Substitutions in a minibinder against a Colwelliaceae STAS/SEC14 domain-containing protein

The surface covered by the binder on its target, a STAS/SEC14 domain-containing protein from Colwelliaceae, comprised parts of two helices and the neighbouring loops. It mixed methionine, proline and aromatic side chains with polar groups. All structures and binding effects described here were computed rather than measured.

Target sequence: MGEHGTYSVLLEGELLNINLSGMFNDLATNSLCQLIEAQIESLNGQRFFILLNCIDYQGSTPEAHDISNQHALWLKQQNCVASAIVYKQNFYFNIAKSQQPALSKSKKRKEFFNMQAAKGWLVSLF

Starting binder, 63 residues: HLTDLDRIYYYFVDQLRKMKEKDDANGTEEDKEELKTYVRQAISVFEENGKKDVSLLKELLKN

Backbone model:
């Protein structure tokens, strides 16, 4: 019941691929954010794109949401050209959006319901 | 002593209650049916994760 989420972060050229699965607590979310930040910092200010796969994401504790919101504020200072977020259903998008107001203000963020559409949109912006 | 699953559950319940209040005040019938869809999806997710009592979510399905 105290399941940590599982995640992967892989930087492929300019594309930062992030995959989330399950339910996240503060510990797993902090580890995820630290890994993302390290990958972005390794770019030394070079531009990047984000493909965030939340298809199997099932929610977070309130503390995990707070960590994600702080991370999003940090991310706004980085050279991110665009972010594509993929959800299975609108419900998780609405919850995540309400808990991360800094992300909802970005015109460079777009929501999709399949990975191919999301990646196609990002490639169109290369 | 609350588990992480319970903390996530009560947070979802709180968010869905706020959405229901907004829909009851200003929502169309389509908005109200959309919320019920969200509640059913949440029930399924929590039951799959081992939550034994989802009555607070089920209460949101009542008219």
């Amino acid at each position: 019941m105290g399941e940590h989420g599982t995640y992967s972060v892989l930087l492929e050229g300019e594309l930062l691929n992030i995959n989330l699965s399950g339910m996240f607590n503060d510990l797993a979310t902090n580890s995820l954010c630290q890994l993302i930040e390290a990958q972005i910092e390794s770019l030394n200010g070079q531009r990047f794109f984000i493909l965030l796969n939340c298809i199997d994401y099932q929610g977070s504790t309130p503390e995990a949401h707070d960590i994600s919101n702080q991370h999003a504020l940090w991310l706004k200072q980085q050279n991110c050209v665009a972010s594509a977020i993929v959800y299975k259903q609108n419900f998780y998008f609405n919850i995540a959006k309400s808990q991360q107001p800094a992300l909802s203000k970005s015109k460079k963020r777009k929501e999709f319901f399949n990975m191919q559409a999301a990646k196609g949109w990002l490639v169109s912006l290369f | 002593h609350l588990t992480d699953l319970d903390r996530i559950y009560y947070y979802f319940v709180d968010q869905l209650r706020k959405m229901k209040e907004k829909d009851d005040a200003n929502g169309t019938e389509e908005d109200k049916e959309e919320l019920k869809t969200y509640v059913r999806q949440a029930i399924s997710v929590f039951e799959e994760n081992g939550k034994k009592d989802v009555s607070l979510l089920k209460e949101l399905l009542k008219n």

The binder's first helix ran across target M23, N25 and G59 to E63 and reached the target helix bearing F91 and I95. Its second helix met target M23, Q58 and Q89 to F91. Each variant was compared with the reference, the best design up to that round, which was initially the starting binder.

Round 1 tested I8T, at a first-helix isoleucine that lay against target M23, S60 and T61. Under I8T, predicted affinity held roughly steady, and the reference was kept. Threonine still touched target M23 and S60 and hydrogen-bonded to the T61 backbone, perhaps offsetting its smaller nonpolar surface.

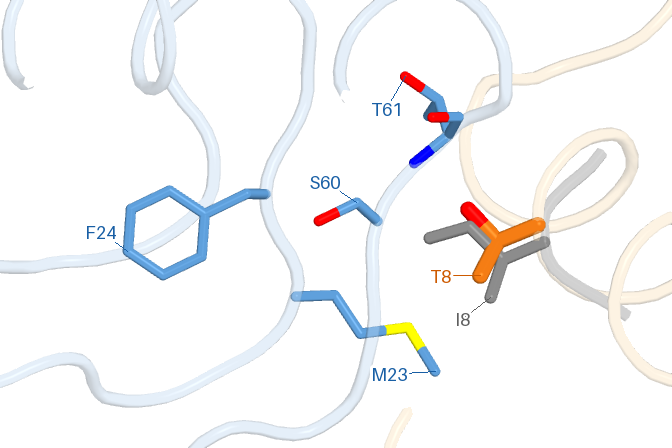
Binder I8T, with the old side chain in gray, the new one in orange, and target M23, F24, S60 and T61 in blue. These views use one predicted model apiece and draw its polar contacts as dashes; the description keeps to bonds found in a majority of the models.

Round 2 introduced L5A/Y38I. Binder L5, in the first helix, touched target M23, while Y38, in the second, contacted target N90 and F91 and hydrogen-bonded to N94. After both substitutions, computed affinity was about the same, and neither was retained. Alanine still reached target M23 and isoleucine settled against target N94 and I95, suggesting that smaller nonpolar residues could serve.

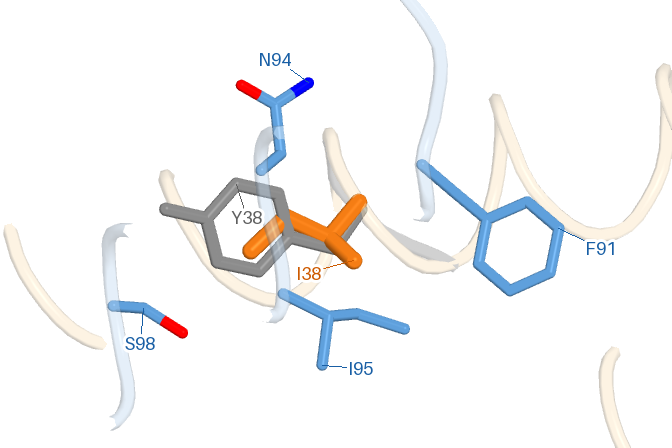
Y38I near target F91, N94, I95 and S98, with the old binder superposed on the new pose.

In round 3, R7K replaced a first-helix arginine that formed a salt bridge with target E63. The binder bearing R7K was predicted to engage the target more tightly and became the reference. Lysine kept the bridge and added contact with target T61, so its slimmer side chain may have fitted better.

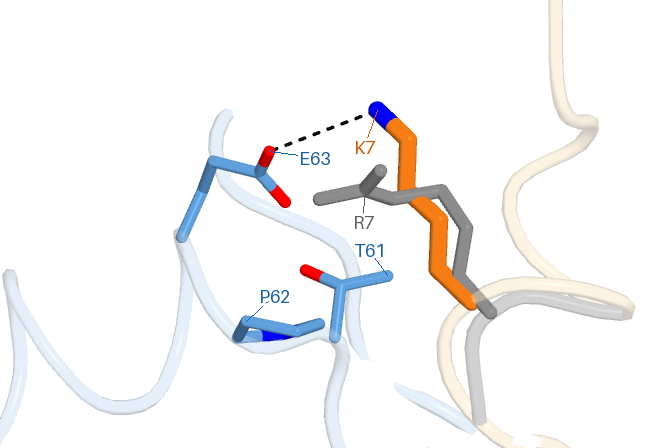
R7K beside target T61, P62 and E63.

Round 4 tested E21K/N49V. First-helix E21 had no persistent target contact, whereas second-helix N49 touched target M23 and hydrogen-bonded to Q58. The modelled effect on binding was strongly negative, and the variant could not be placed reliably. Loss of the hydrogen bond was a plausible cause, although the two substitutions were not separated.

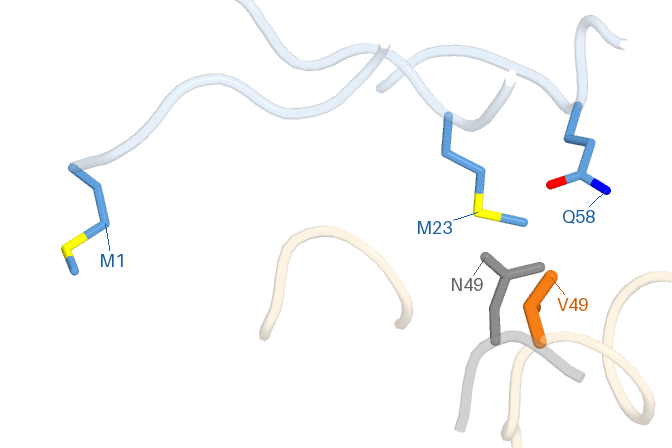
N49V with target M1, M23 and Q58.

Round 5 examined V45S, where the second-helix valine rested on target Q58. Carrying V45S, the design was expected to be a weaker binder than the reference. Serine hydrogen-bonded to target Y92, but this apparently did not repay the lost nonpolar packing. Binder D4 also came near the like charge of target D26.

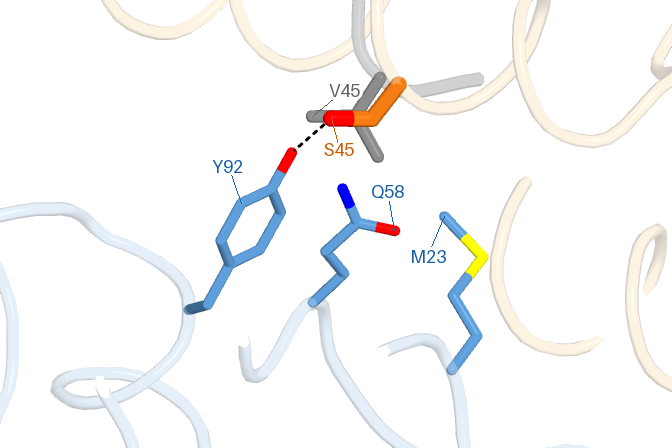
V45S among target M23, Q58 and Y92.

In round 6, D4N altered a first-helix aspartate that hydrogen-bonded to target N25 and touched T61. Under D4N, predicted affinity fell steeply, and no dependable bound structure emerged. Because asparagine is nearly the same size, the site probably relied on the charge or on the carboxylate's two acceptor oxygens.

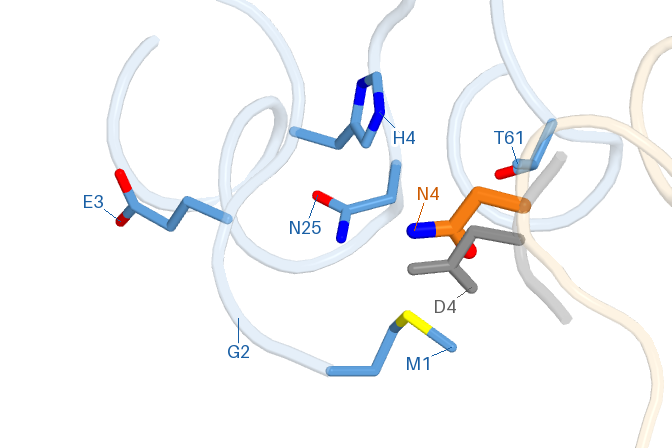
D4N with target N25, T61 and the target's first four residues.

Round 7 tested E34S, at a second-helix glutamate that only grazed target N90. After E34S, computed affinity was essentially unchanged, and the reference stood. Serine made no lasting target contact, consistent with a peripheral position.

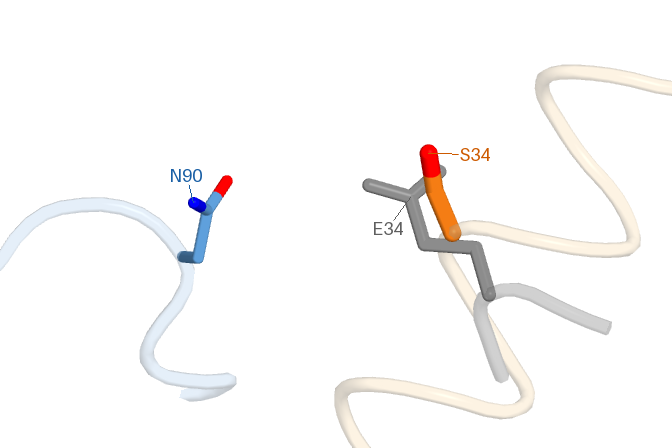
E34S and target N90.

In round 8, N49S shortened the binder residue that touched target M23 and hydrogen-bonded to Q58. The binder bearing N49S was predicted to engage the target far less tightly than the reference, and its placement was uncertain. Together with round 4, this suggested a need for both the reach and the polarity of the amide.

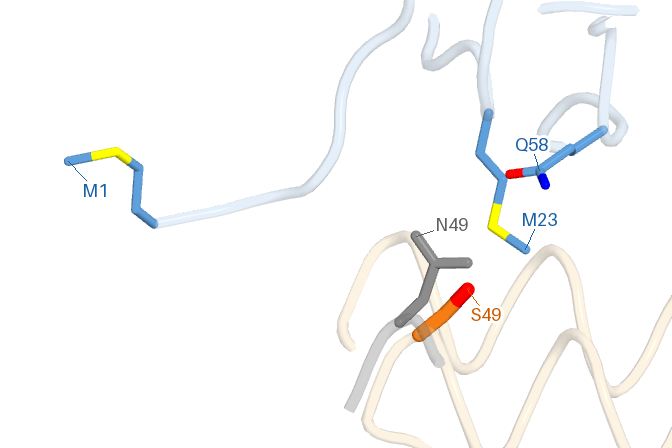
N49S near target M1, M23 and Q58.

Round 9 tested Y38F. In the reference, this tyrosine lay on target F91 and hydrogen-bonded to N94. Introduced into the binder, Y38F gave a modelled affinity that was broadly conserved, and tyrosine was kept. Phenylalanine maintained the contact with target F91, implying that the hydroxyl added little.

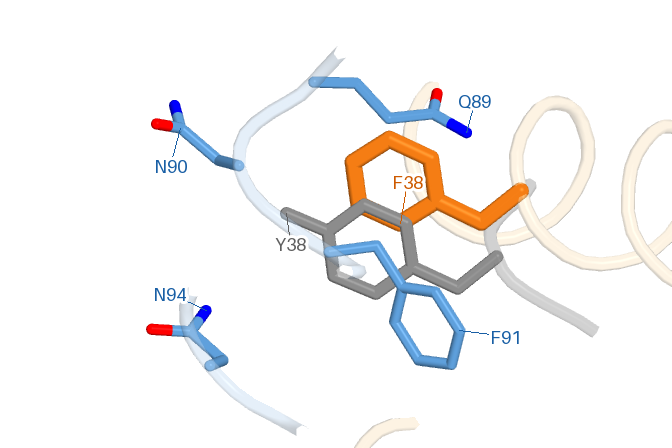
Y38F beside target Q89, N90, F91 and N94.

In round 10, I8L exchanged the isoleucine against target M23, S60 and T61 for its isomer. The predicted effect on binding was severely negative, and the new contacts could not be assigned. Isoleucine and the tolerated threonine both branch at the beta carbon, whereas leucine branches farther out and may have crowded the target loops.

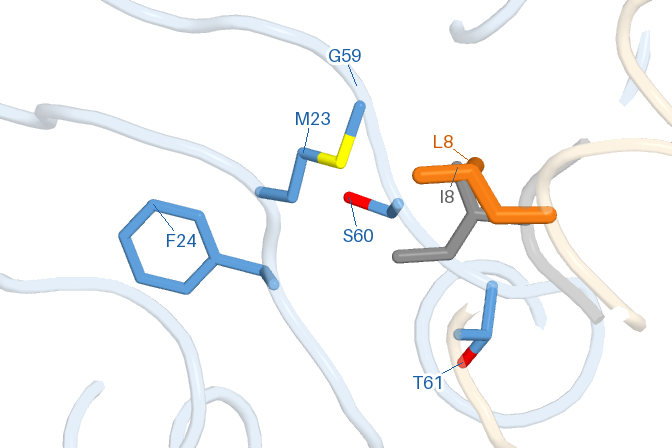
I8L with target M23, F24 and G59 to T61.

Round 11 introduced L5F, where leucine touched target M23. Carrying L5F, the design was expected to bind more weakly than the reference. Phenylalanine still met target M23, and binder Y11 gained contact with target P62, so the contacts did not explain the decline.

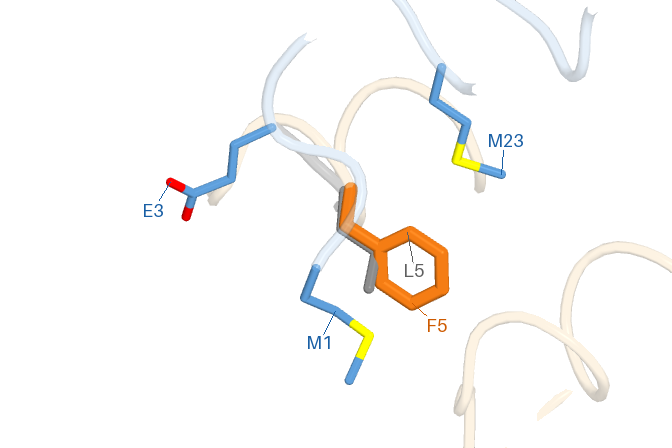
L5F near target M1, E3 and M23.

Round 12 tested I8T/M19V in the first helix, where I8 contacted target M23, S60 and T61 and M19 touched target N94. Under this pair, predicted affinity stayed about level, and neither substitution was adopted. Threonine retained target M23 and S60, while valine made no regular contact. Binder Y11 and Q15 picked up target P62 and Q99, respectively, possibly compensating.

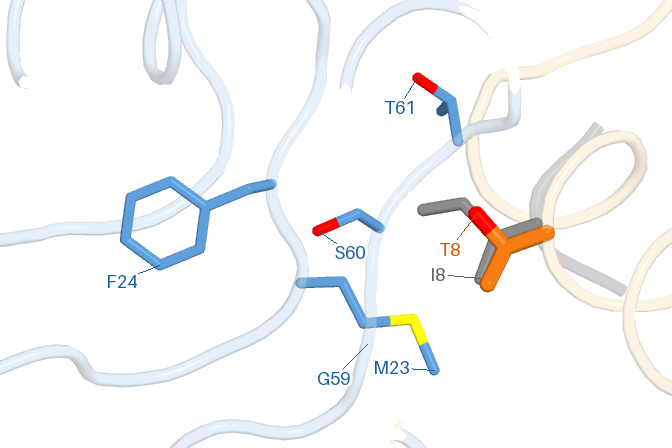
I8T beside target M23, F24 and G59 to T61.

In round 13, Y38K/V45N replaced the tyrosine that met target F91 and N94 and the valine on target Q58. After these substitutions, computed affinity was lower. Lysine touched target F91 without bonding to N94, asparagine contacted target Q58 and hydrogen-bonded to Y92, and binder Q15 lost target I95. The result echoed the polar V45S, but either substitution could have been responsible.

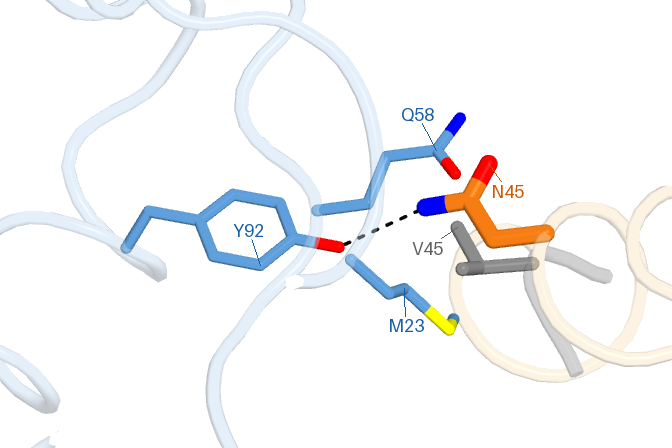
V45N with target M23, Q58 and Y92.

Round 14 tested Q41E/V45F in the second helix, where Q41 hydrogen-bonded to target Q89 and V45 touched target Q58. The binder bearing both was predicted to engage the target much less tightly than the reference. No trustworthy complex was obtained, leaving the ring's bulk and the added charge as possible causes.

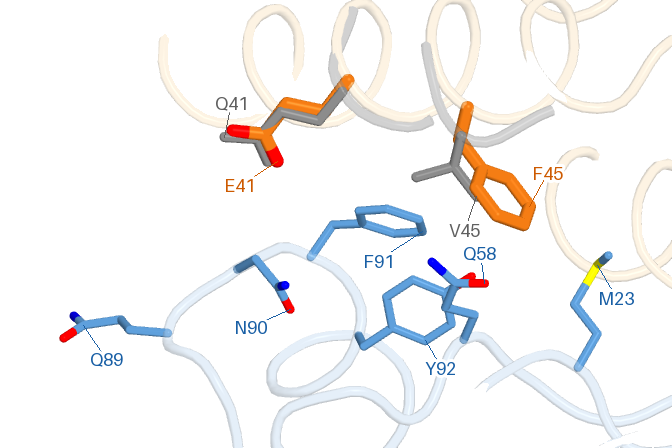
Q41E/V45F among target M23, Q58 and Q89 to Y92.

In round 15, F46M replaced a second-helix ring that lay against target M23. F46M gave an improved modelled affinity and joined R7K in the reference. Methionine only brushed target M23, but binder A42 now touched target F91 and binder E48 hydrogen-bonded to target Q58. The flexible side chain may have let the helix seat better.

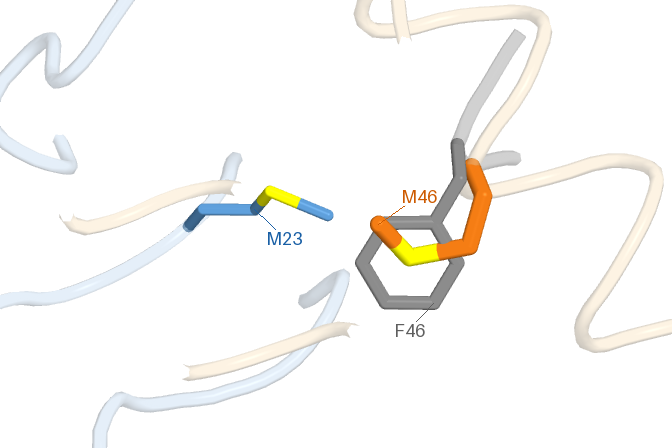
F46M and target M23.

Round 16 examined Y11L, at a first-helix tyrosine that contacted target P62 and H65 and hydrogen-bonded to Q99. The predicted effect on binding was positive, and Y11L was carried forward. Leucine touched only target P62, and binder K7 gained packing against target P62 and E63, although binder Y38 and A42 lost target N94 and F91, respectively. A smaller residue perhaps allowed a closer fit around the salt bridge.

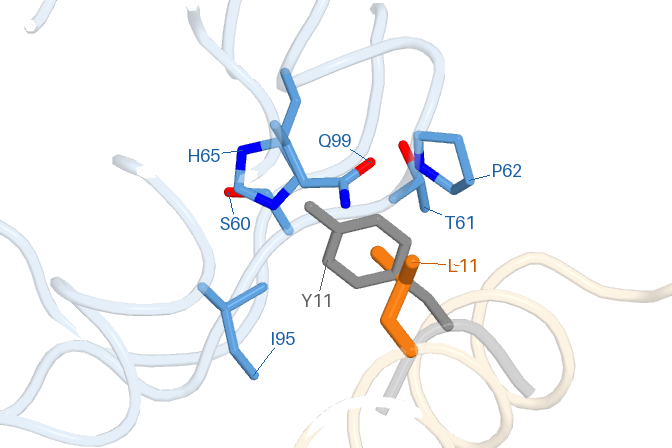
Y11L near target P62, H65, I95 and Q99.

Round 17 tested F12Y/Q41N. First-helix F12 contacted target M23, F91, Y92 and I95, and binder Q41 hydrogen-bonded to target Q89. Carrying both, the design was expected to be a stronger binder and became the reference. Tyrosine stayed against target F91 and Y92 and hydrogen-bonded to the Q58 backbone, while asparagine bonded to target Y92. Either new bond might have contributed.

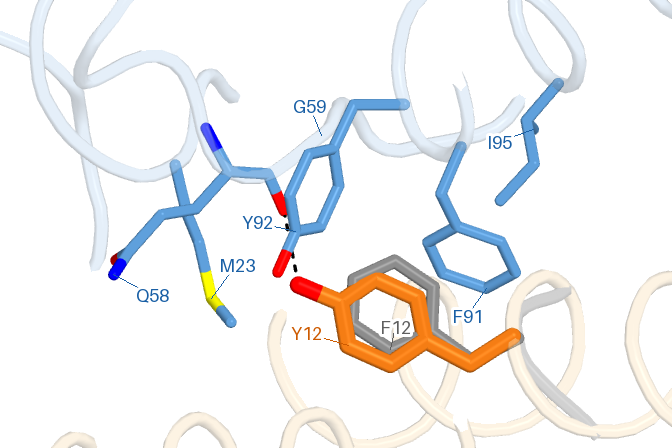
F12Y among target M23, Q58, G59, F91, Y92 and I95.

In round 18, L11F replaced the leucine on target P62. Under L11F, predicted affinity dropped sharply. Phenylalanine reached target P62, H65, I95 and Q99, but binder K7 lost its packing on target P62 and E63, and the hydrogen bond of binder Y12 moved from the backbone of target Q58 to that of S60. Like the earlier tyrosine, a ring here may have kept its neighbours from their best fit.

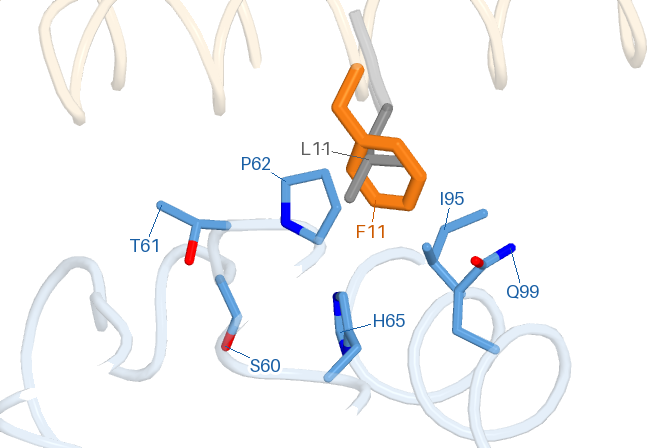
L11F beside target P62, H65, I95 and Q99.

The best design overall was the round 17 variant, R7K/Y11L/F12Y/Q41N/F46M. Its interface was modelled with confidence, and it was predicted to bind far better than the starting binder.

Final sequence: HLTDLDKIYYLYVDQLRKMKEKDDANGTEEDKEELKTYVRNAISVMEENGKKDVSLLKELLKN

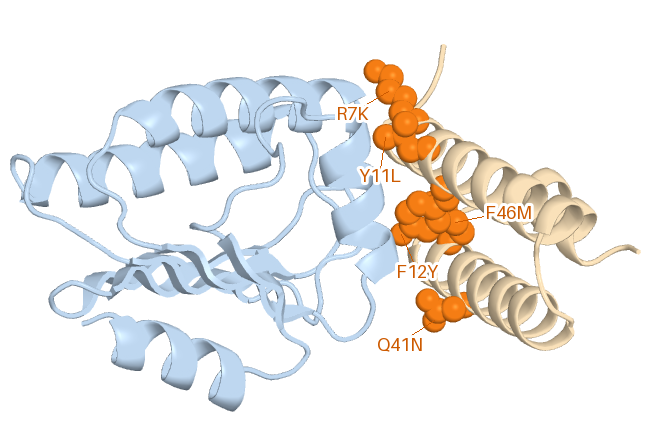
The final complex, with the target in pale blue, the binder in pale orange and side chains that differ from the start as orange spheres.

On the binder's first helix, the predictions favored aspartate at position 4 against target N25, lysine at 7 against target E63, a beta-branched residue at 8 against target M23 and S60, and leucine at 11 on target P62. Tyrosine at 12, bridging the target's Q58 backbone and its F91 and Y92 rings, was favored together with asparagine at 41. On the second helix, they favored valine at 45, methionine at 46 and asparagine at 49 around target Q58 and M23, while positions 34 and 38 allowed some variation. They disfavored asparagine at 4, leucine at 8, aromatic rings at 5, 11 and 46, and serine at 45 or 49. Overall, the target appeared to reward side-chain shape and well-placed polar groups over added bulk.